The starting design is a 76-residue minibinder that lays its second and third helices against a mostly helical patch of a nitroreductase family protein from Aeriscardovia sp.

Target sequence: MEDFEAQKEFLSLLRGRRSVYHLGKAEISDGDLESYLRNIFSSVPSAFNARAQRVLLLLGNQNLLFWKSLVPDILRGRREVNPEDEAMLEKRKGLCQSFCEGNGTILFFTDSSVADTLREDSVEYSSSIDRFMAQGDAMVEFAMWLGLSKIGLGASLQHFLGLQEAVKTAYDLDPSWKLDAQMPFGSIEKAPAPKDTSQAPEHFKVVK

Starting binder: GGRGLAARFLAAEDREVTLARISSYVYDFMKQNKDDPEKQELARQMFRGLRELWANIDSPDFEENVRAFAERIIDQ

Co-folded model of the target and the binder:
């Protein structure tokens, strides 16, 4: 390898990507963010080249709508059903207050109509299609996270429950889109705590 | 009426609070009518209007935009 600099650069990128929950608004334009994230999205591979993954990018005031209004309304409905879950709901309200201050949020979906077609057309792999869809979603999520980290932004991967039907209605999305996750992002307003990233040696086996 | 609904939304005097009230109104409408396809289409139209209000939150016409929104959703 050429002097290990390429290795150091990539490993530095991986190490620099952390879960960041306290967000602010970086001075990067919405247009530049859209263009960058769209280019990352188009570069991520998919099983059978089926391109089953979908993304909704919320920027600026649409990010405010989502975190200041829509998600809190959904959380309010959940409290009415499960009143004893108050501490967890209060923590989630705190997250909404931080995430609304960021540049935007990426919502990740899998198009179930593509998954259904793959099951019908792939007799050999039909029972594996859900796993392939989950792998494809994970690849898009991680690529976006690395890309945001590369340009100095913080992000976290969120799995707020109960959002799917409201989101599809609020943003006029195809019924076949199944919500996988949410990634709020912005400037890093609080450095993440140090984290032990060591692995047990036996988790990575080598056979020669 | 539509003017009465708009006055209720605008009573907050803070634009983000106003839009949060509108959002709650639209969300509650959608949830209460989840099994009615015609009302779900109305809810989608209301959310489109709400997104437009958020996009133009700093407009000098904000209050007029809220009134027009409220009149449209009452007429449906």
């Amino acid at each position: 390898m050429e002097d290990f600099e390429a290795q150091k650069e990539f490993l530095s990128l991986l190490r620099g990507r952390r879960s960041v929950y306290h967000l602010g608004k970086a001075e990067i334009s919405d247009g530049d963010l859209e263009s960058y994230l769209r280019n990352i999205f188009s570069s991520v591979p998919s099983a059978f080249n089926a391109r089953a993954q979908r993304v909704l990018l919320l920027l600026g005031n649409q990010n405010l709508l989502f975190w200041k209004s829509l998600v809190p309304d959904i959380l309010r409905g959940r409290r009415e059903v499960n009143p004893e879950d108050e501490a967890m709901l209060e923590k989630r309200k705190g997250l909404c207050q931080s995430f609304c201050e960021g540049n935007g949020t990426i919502l990740f979906f899998t198009d179930s109509s593509v998954a259904d077609t793959l099951r019908e057309d792939s007799v050999e792999y039909s029972s594996s299609i859900d796993r392939f869809m989950a792998q494809g979603d994970a690849m898009v999520e991680f690529a976006m996270w690395l890309g945001l980290s590369k340009i100095g932004l913080g992000a976290s991967l969120q799995h707020f429950l109960g959002l799917q039907e409201a989101v599809k209605t609020a943003y006029d999305l195809d019924p076949s889109w199944k919500l996988d996750a949410q990634m709020p992002f912005g400037s890093i307003e609080k450095a993440p705590a140090p984290k032990d990233t060591s692995q047990a040696p036996e988790h990575f086996k080598v056979v020669k | 009426g539509g003017r009465g609904l708009a006055a209720r939304f605008l009573a907050a005097e803070d634009r983000e609070v106003t839009l949060a009230r509108i959002s709650s109104y639209v969300y509650d409408f959608m949830k209460q009518n989840k099994d009615d396809p015609e009302k779900q289409e109305l809810a989608r139209q209301m959310f489109r209007g709400l997104r437009e209000l958020w996009a133009n939150i700093d407009s000098p016409d904000f209050e007029e935009n809220v009134r027009a929104f409220a009149e449209r959703i009452i007429d449906q």

From the binder's second helix, Tyr27 and Met30 rest on the target around Ala166, while Glu16, Ser23, Ser24 and Asp28 make polar contacts with the target's Lys68, Asp73 and Arg76. The third helix runs from Arg44, beside the target's Thr169 and Asp172, through Phe47 to Trp54, beside the target's Leu64 and Leu65. All structures and binding effects described here are computed predictions, not measurements.

The first step puts arginine in place of the binder's Trp54, which lies against the target's Asn61, Leu64 and Leu65 and has a backbone hydrogen bond to Asn61. The variant is predicted to bind much more weakly than the start. No reliable docked arrangement emerges, so its contacts are unknown. A flexible, charged side chain is probably a poor substitute for a broad ring over leucines.

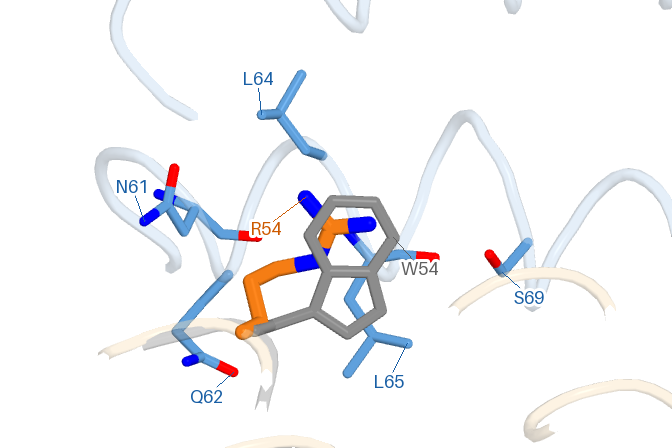
Arginine in place of Trp54, overlaid on the earlier pose near the target's Asn61, Leu64 and Leu65, with the old side chain gray, the new one orange and target residues blue. Dashes in these pictures mark polar contacts in a single prediction; the discussion ignores those that don't recur across predictions.

Next comes leucine in place of the binder's Arg48, the salt-bridge partner of the target's Asp172. Predicted binding is far weaker. Leucine finds no lasting contact, and the binder's Arg44 comes off the target's Thr169, although Ser23 gains packing on the target's Ser69. The likely cost is the lost charge pair.

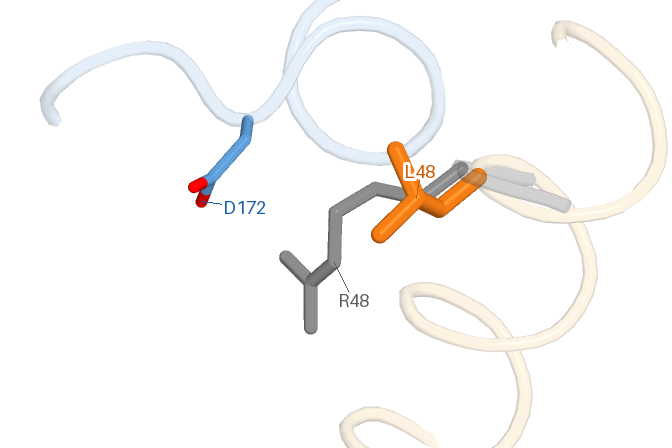
Leucine in place of Arg48, with the target's Asp172.

The binder's Arg51 packs against the target's Tyr171 and hydrogen-bonds to the backbone of Ala170, while its own backbone bonds to Gln62. With lysine in place of Arg51, the design is predicted to bind much more weakly. Yet lysine keeps those interactions and adds packing on Gln62, so the contacts don't explain the drop. Arginine's flat guanidinium group may fit in a way that a simple amine cannot.

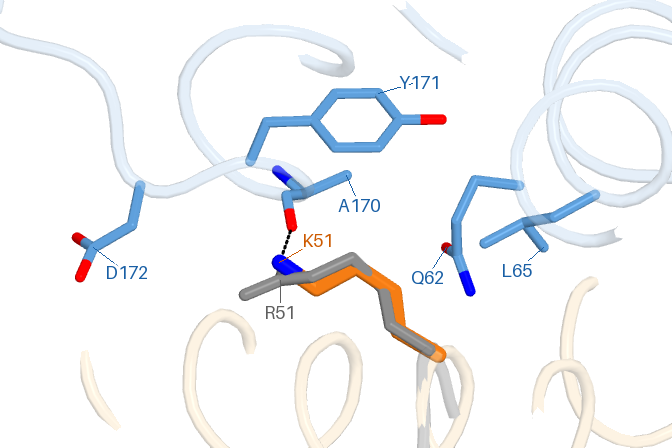
Lysine in place of Arg51, among the target's Gln62, Leu65, Ala170, Tyr171 and Asp172.

Serine in place of Ala12 alters a first-helix position that has no persistent contact with the target. Predicted binding is essentially unchanged, and the mutation is not kept. Serine also stays clear of the target, which probably explains the indifference, though the binder's Arg51 picks up packing on the target's Gln62.

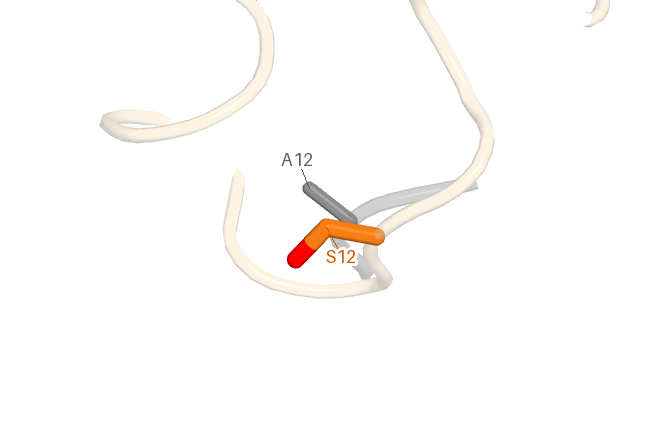
Serine in place of Ala12, with no target residue close enough to be shown.

On the binder's third helix, Ala43 only grazes the target's Thr169. Methionine in place of Ala43 is predicted to bind more weakly. The longer side chain makes no better contact, and the binder's Tyr27, Arg44 and Phe47 lose their packing on the target's Ala166, Thr169 and Leu70, respectively. The added bulk seems to unsettle its neighbors.

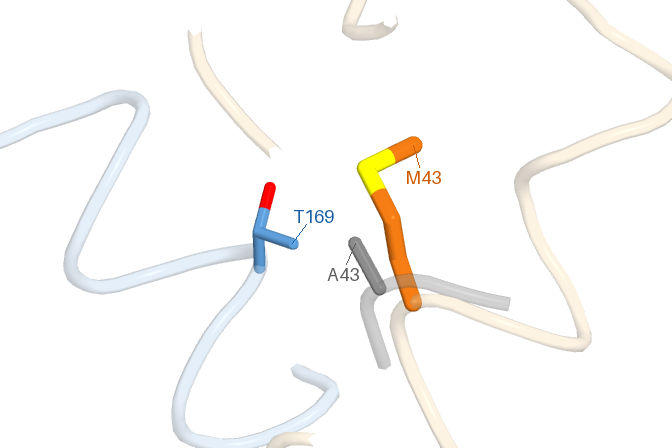
Methionine in place of Ala43, beside the target's Thr169.

The next step puts glutamine in place of Ala20, a second-helix residue that just brushes the target's Ser69. This design is predicted to bind more tightly and becomes the running best, so later steps carry Gln20. The new side chain hydrogen-bonds to the backbone of the target's Lys68. Glutamine plausibly helps by bringing a polar amide across a gap that alanine cannot span.

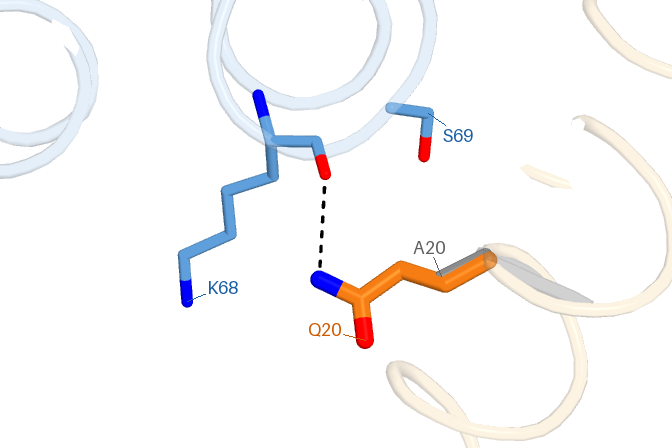
Glutamine in place of Ala20, near the target's Lys68 and Ser69.

In the running best, the binder's Arg51 also leans on the target's Leu65, alongside its contacts with Gln62, Ala170 and Tyr171. Valine in place of Arg51 gives much weaker predicted binding. Valine touches Gln62 and Leu65 but no longer reaches Ala170 or Tyr171. Elsewhere, the binder's Arg48 loses its salt bridge, Gln20 its hydrogen bond and Phe47 its packing on the target's Thr169, despite new contacts from Ser23, Gln40 and Trp54. Since lysine also fares poorly, the position probably depends on arginine's particular head group as well as its length.

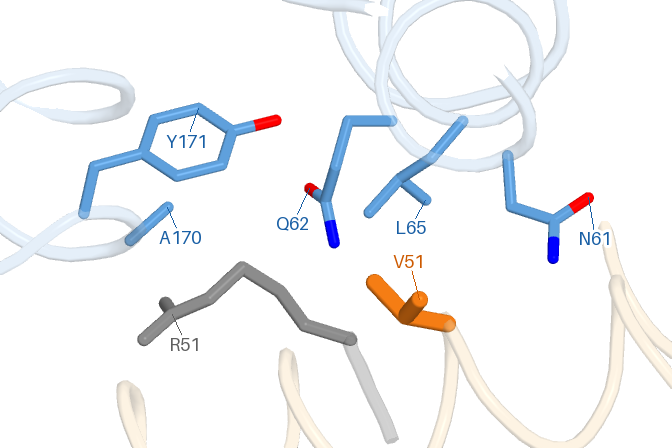
Valine in place of Arg51, with the target's Gln62, Leu65, Ala170 and Tyr171.

Phenylalanine in place of Leu50 enlarges a binder side chain that sits against the target's Leu65. The variant is predicted to bind more weakly than the running best. The ring contacts both Leu65 and Ser69, and the binder's Trp54 and Ala55 gain interactions, but Gln20 loses its bond to the target's Lys68. The larger residue may force a less comfortable fit, even as it adds contacts.

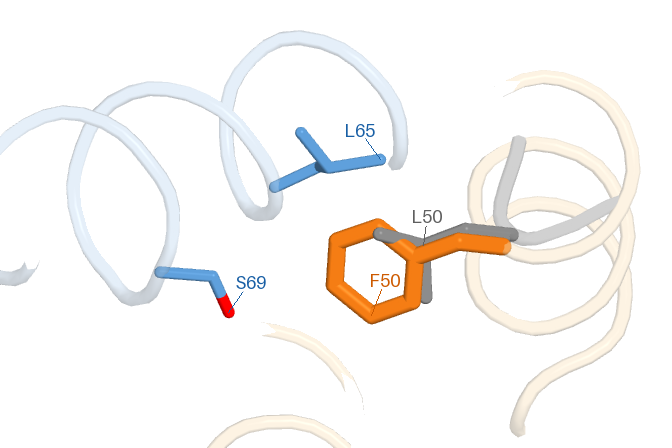
Phenylalanine in place of Leu50, beside the target's Leu65 and Ser69.

Another step tries glutamate in place of the binder's Trp54, whose ring covers the target's Leu64 and Leu65. Binding is predicted to be far weaker, and the binder settles into no dependable pose. With both a positive and a negative replacement faring badly, the likely problem is exchanging a nonpolar ring for a charge of either sign.

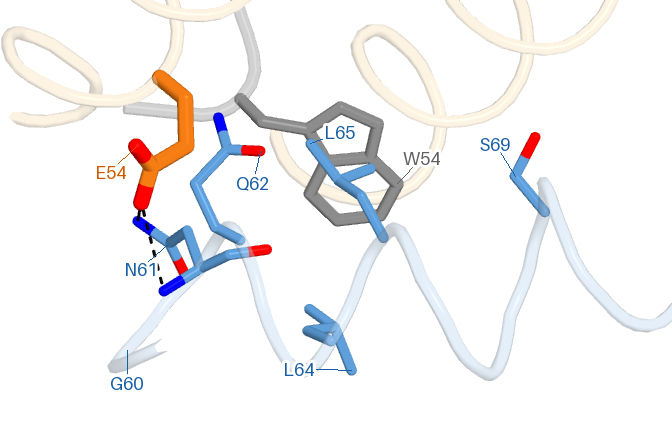
Glutamate in place of Trp54, near the target's Asn61, Leu64 and Leu65.

The binder's Ser23 hydrogen-bonds to the target's Asp73. Putting histidine in place of Ser23 yields a design predicted to bind much more weakly. Histidine keeps that bond and presses against the target's Leu65, Ser69, Leu70 and Asp73. However, the binder's Phe47 leaves Leu70, Gln20 loses its hydrogen bond, and Arg51 trades its backbone bond to the target's Gln62 for packing. This suggests a tight spot, where a ring fits only by displacing other contacts.

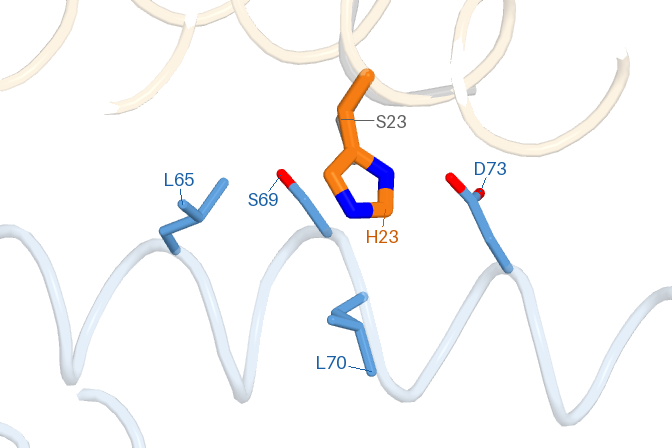
Histidine in place of Ser23, among the target's Leu65, Ser69, Leu70 and Asp73.

Phenylalanine in place of Ala55 changes a third-helix residue that only skims the target's Asn61 and Gln62. The prediction is for much weaker binding. The ring makes no more contact than alanine does, and the only other change is that the binder's Arg51 packs on Gln62. The contacts offer no clear reason for so large a loss.

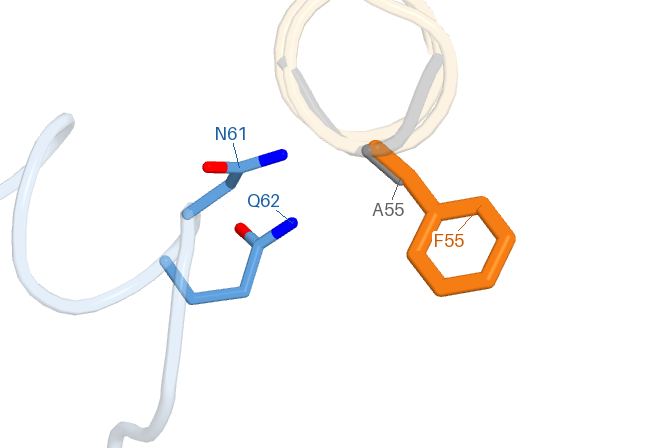
Phenylalanine in place of Ala55, near the target's Asn61 and Gln62.

Then comes leucine in place of Arg51, the binder residue that extends past the target's Leu65 to Ala170 and Tyr171. It is predicted to bind far more weakly. Leucine settles against the target's Asn61, Gln62 and Leu65 without arginine's hydrogen bonds, and the binder's Phe47 loses touch with the target's Leu70. Nonpolar bulk apparently cannot replace arginine's reach and polar tip.

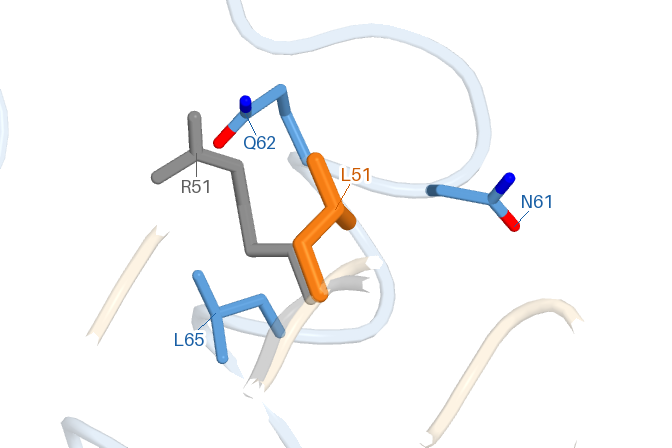
Leucine in place of Arg51, with the old binder overlaid on the new pose beside the target's Asn61, Gln62 and Leu65.

The binder's Ser24 hydrogen-bonds to the target's Asp73 through both its side chain and its backbone. Tyrosine in place of Ser24 weakens predicted binding. The backbone bond survives and the ring lies against the target's Asp73 and Arg76, but the side-chain bond goes, as does the salt bridge from the binder's Asp28 to Arg76. Packing on these charged residues probably doesn't repay the lost polar interactions.

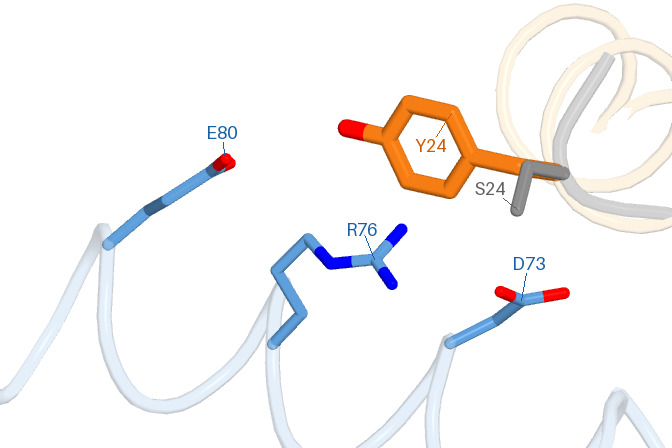
Tyrosine in place of Ser24, with the target's Asp73, Arg76 and Glu80.

Alanine in place of Arg51 trims the binder side chain that touches the target's Leu65, Ala170 and Tyr171 to a methyl group. The design is predicted to bind much more weakly. The binder shifts on the target, leaving alanine against Asn61 and Leu65. Its Gln20 and Ser24 lose their hydrogen bonds, while Ser23 and Gln40 form new ones to the target's Ser69 and Thr169. Arginine thus seems to help position the whole binder.

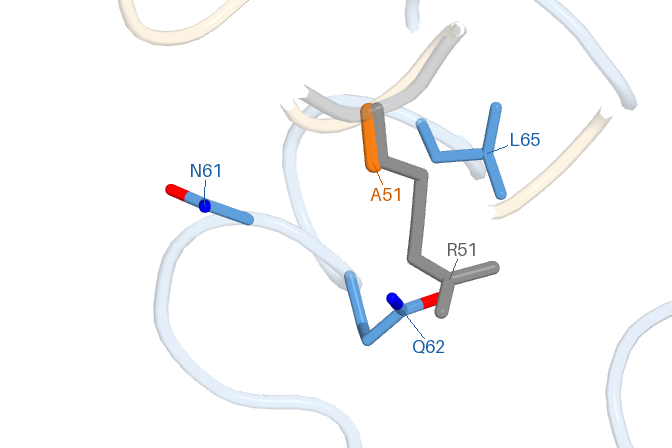
Alanine in place of Arg51, with the old binder overlaid on the new pose near the target's Asn61, Gln62 and Leu65.

The next mutation is tyrosine in place of the binder's Trp54, which rests on the target's Leu64 and Leu65 with a backbone bond to Asn61. The variant is predicted to bind more tightly and takes over as the running best, carrying both Gln20 and Tyr54. Tyrosine preserves those contacts and also packs against and hydrogen-bonds to the target's Ser69. It likely succeeds by keeping an aromatic face on the leucines while offering a hydroxyl to a polar neighbor.

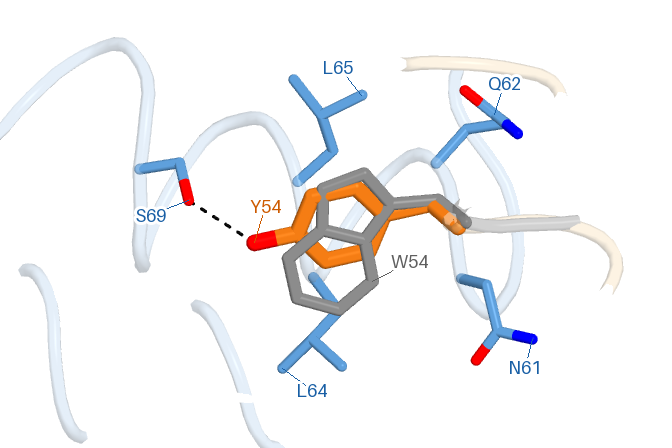
Tyrosine in place of Trp54, with the target's Asn61, Leu64, Leu65 and Ser69.

Arginine in place of Tyr54 swaps out the binder ring that now contacts the target's Leu64, Leu65 and Ser69. Predicted binding falls steeply, and no trustworthy pose is found. As with the earlier charged replacements, the leucine patch probably misses its aromatic cover.

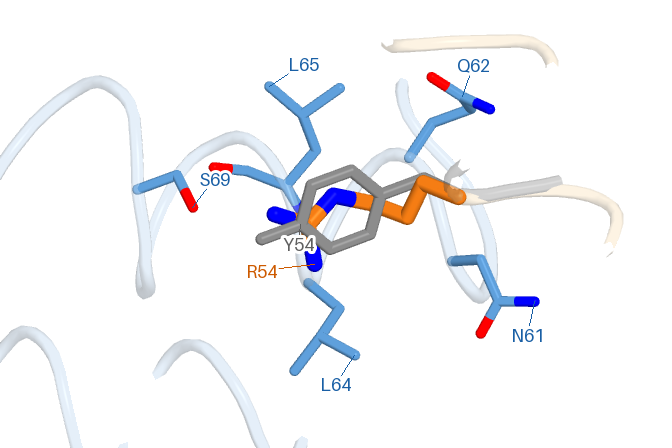
Arginine in place of Tyr54, overlaid on the earlier pose near the target's Leu64, Leu65 and Ser69.

The binder's Glu16 forms a salt bridge with the target's Lys68 in the starting design, but in the running best it only brushes Leu64 and Lys68. Aspartate in place of Glu16 is predicted to bind about as tightly, and is not kept. Aspartate pairs with Lys68, while the binder's Gln20 loses its bond to that residue and Arg44 stops packing on the target's Asp172. The gain and losses may roughly cancel.

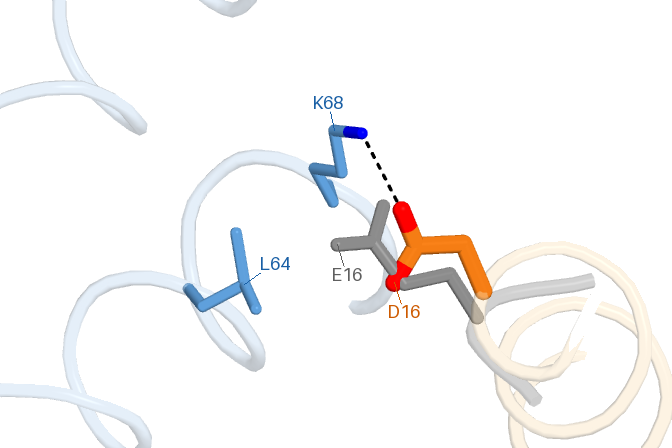
Aspartate in place of Glu16, beside the target's Leu64 and Lys68.

The best design overall has glutamine in place of Ala20 and tyrosine in place of Trp54. It is predicted to bind much more tightly than the start, with a confidently modelled interface in which the binder's Arg51 also forms a salt bridge with the target's Asp172.

Final binder: GGRGLAARFLAAEDREVTLQRISSYVYDFMKQNKDDPEKQELARQMFRGLRELYANIDSPDFEENVRAFAERIIDQ

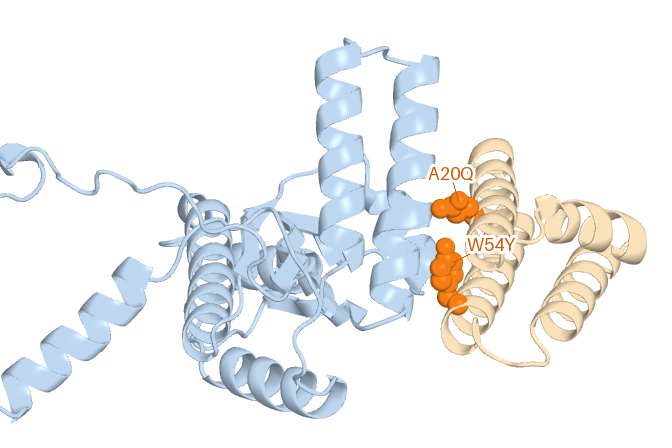
The whole final complex, with the target pale blue, the binder pale orange and the side chains that differ from the start as orange spheres.

For this target, the predictions favor an aromatic residue at binder position 54 over the target's Leu64 and Leu65, preferably tyrosine, which also bonds to Ser69. They favor arginine at 51, reaching the target's Ala170, Tyr171 and Asp172, and another at 48 to pair with Asp172. On the second helix, they favor glutamine at 20 for the backbone of the target's Lys68, and small serines at 23 and 24 for Asp73. The binder's Tyr27, Asp28, Met30, Arg44 and Phe47 complete the modelled interface, though their preferences are untested.

The predictions argue against a charge at binder position 54, against any of the replacements tried for Arg51, even lysine, and against leucine at 48. They also disfavor the bulkier side chains tried at 23, 24, 43, 50 and 55, which either gain no contact of their own or gain it at the expense of existing interactions.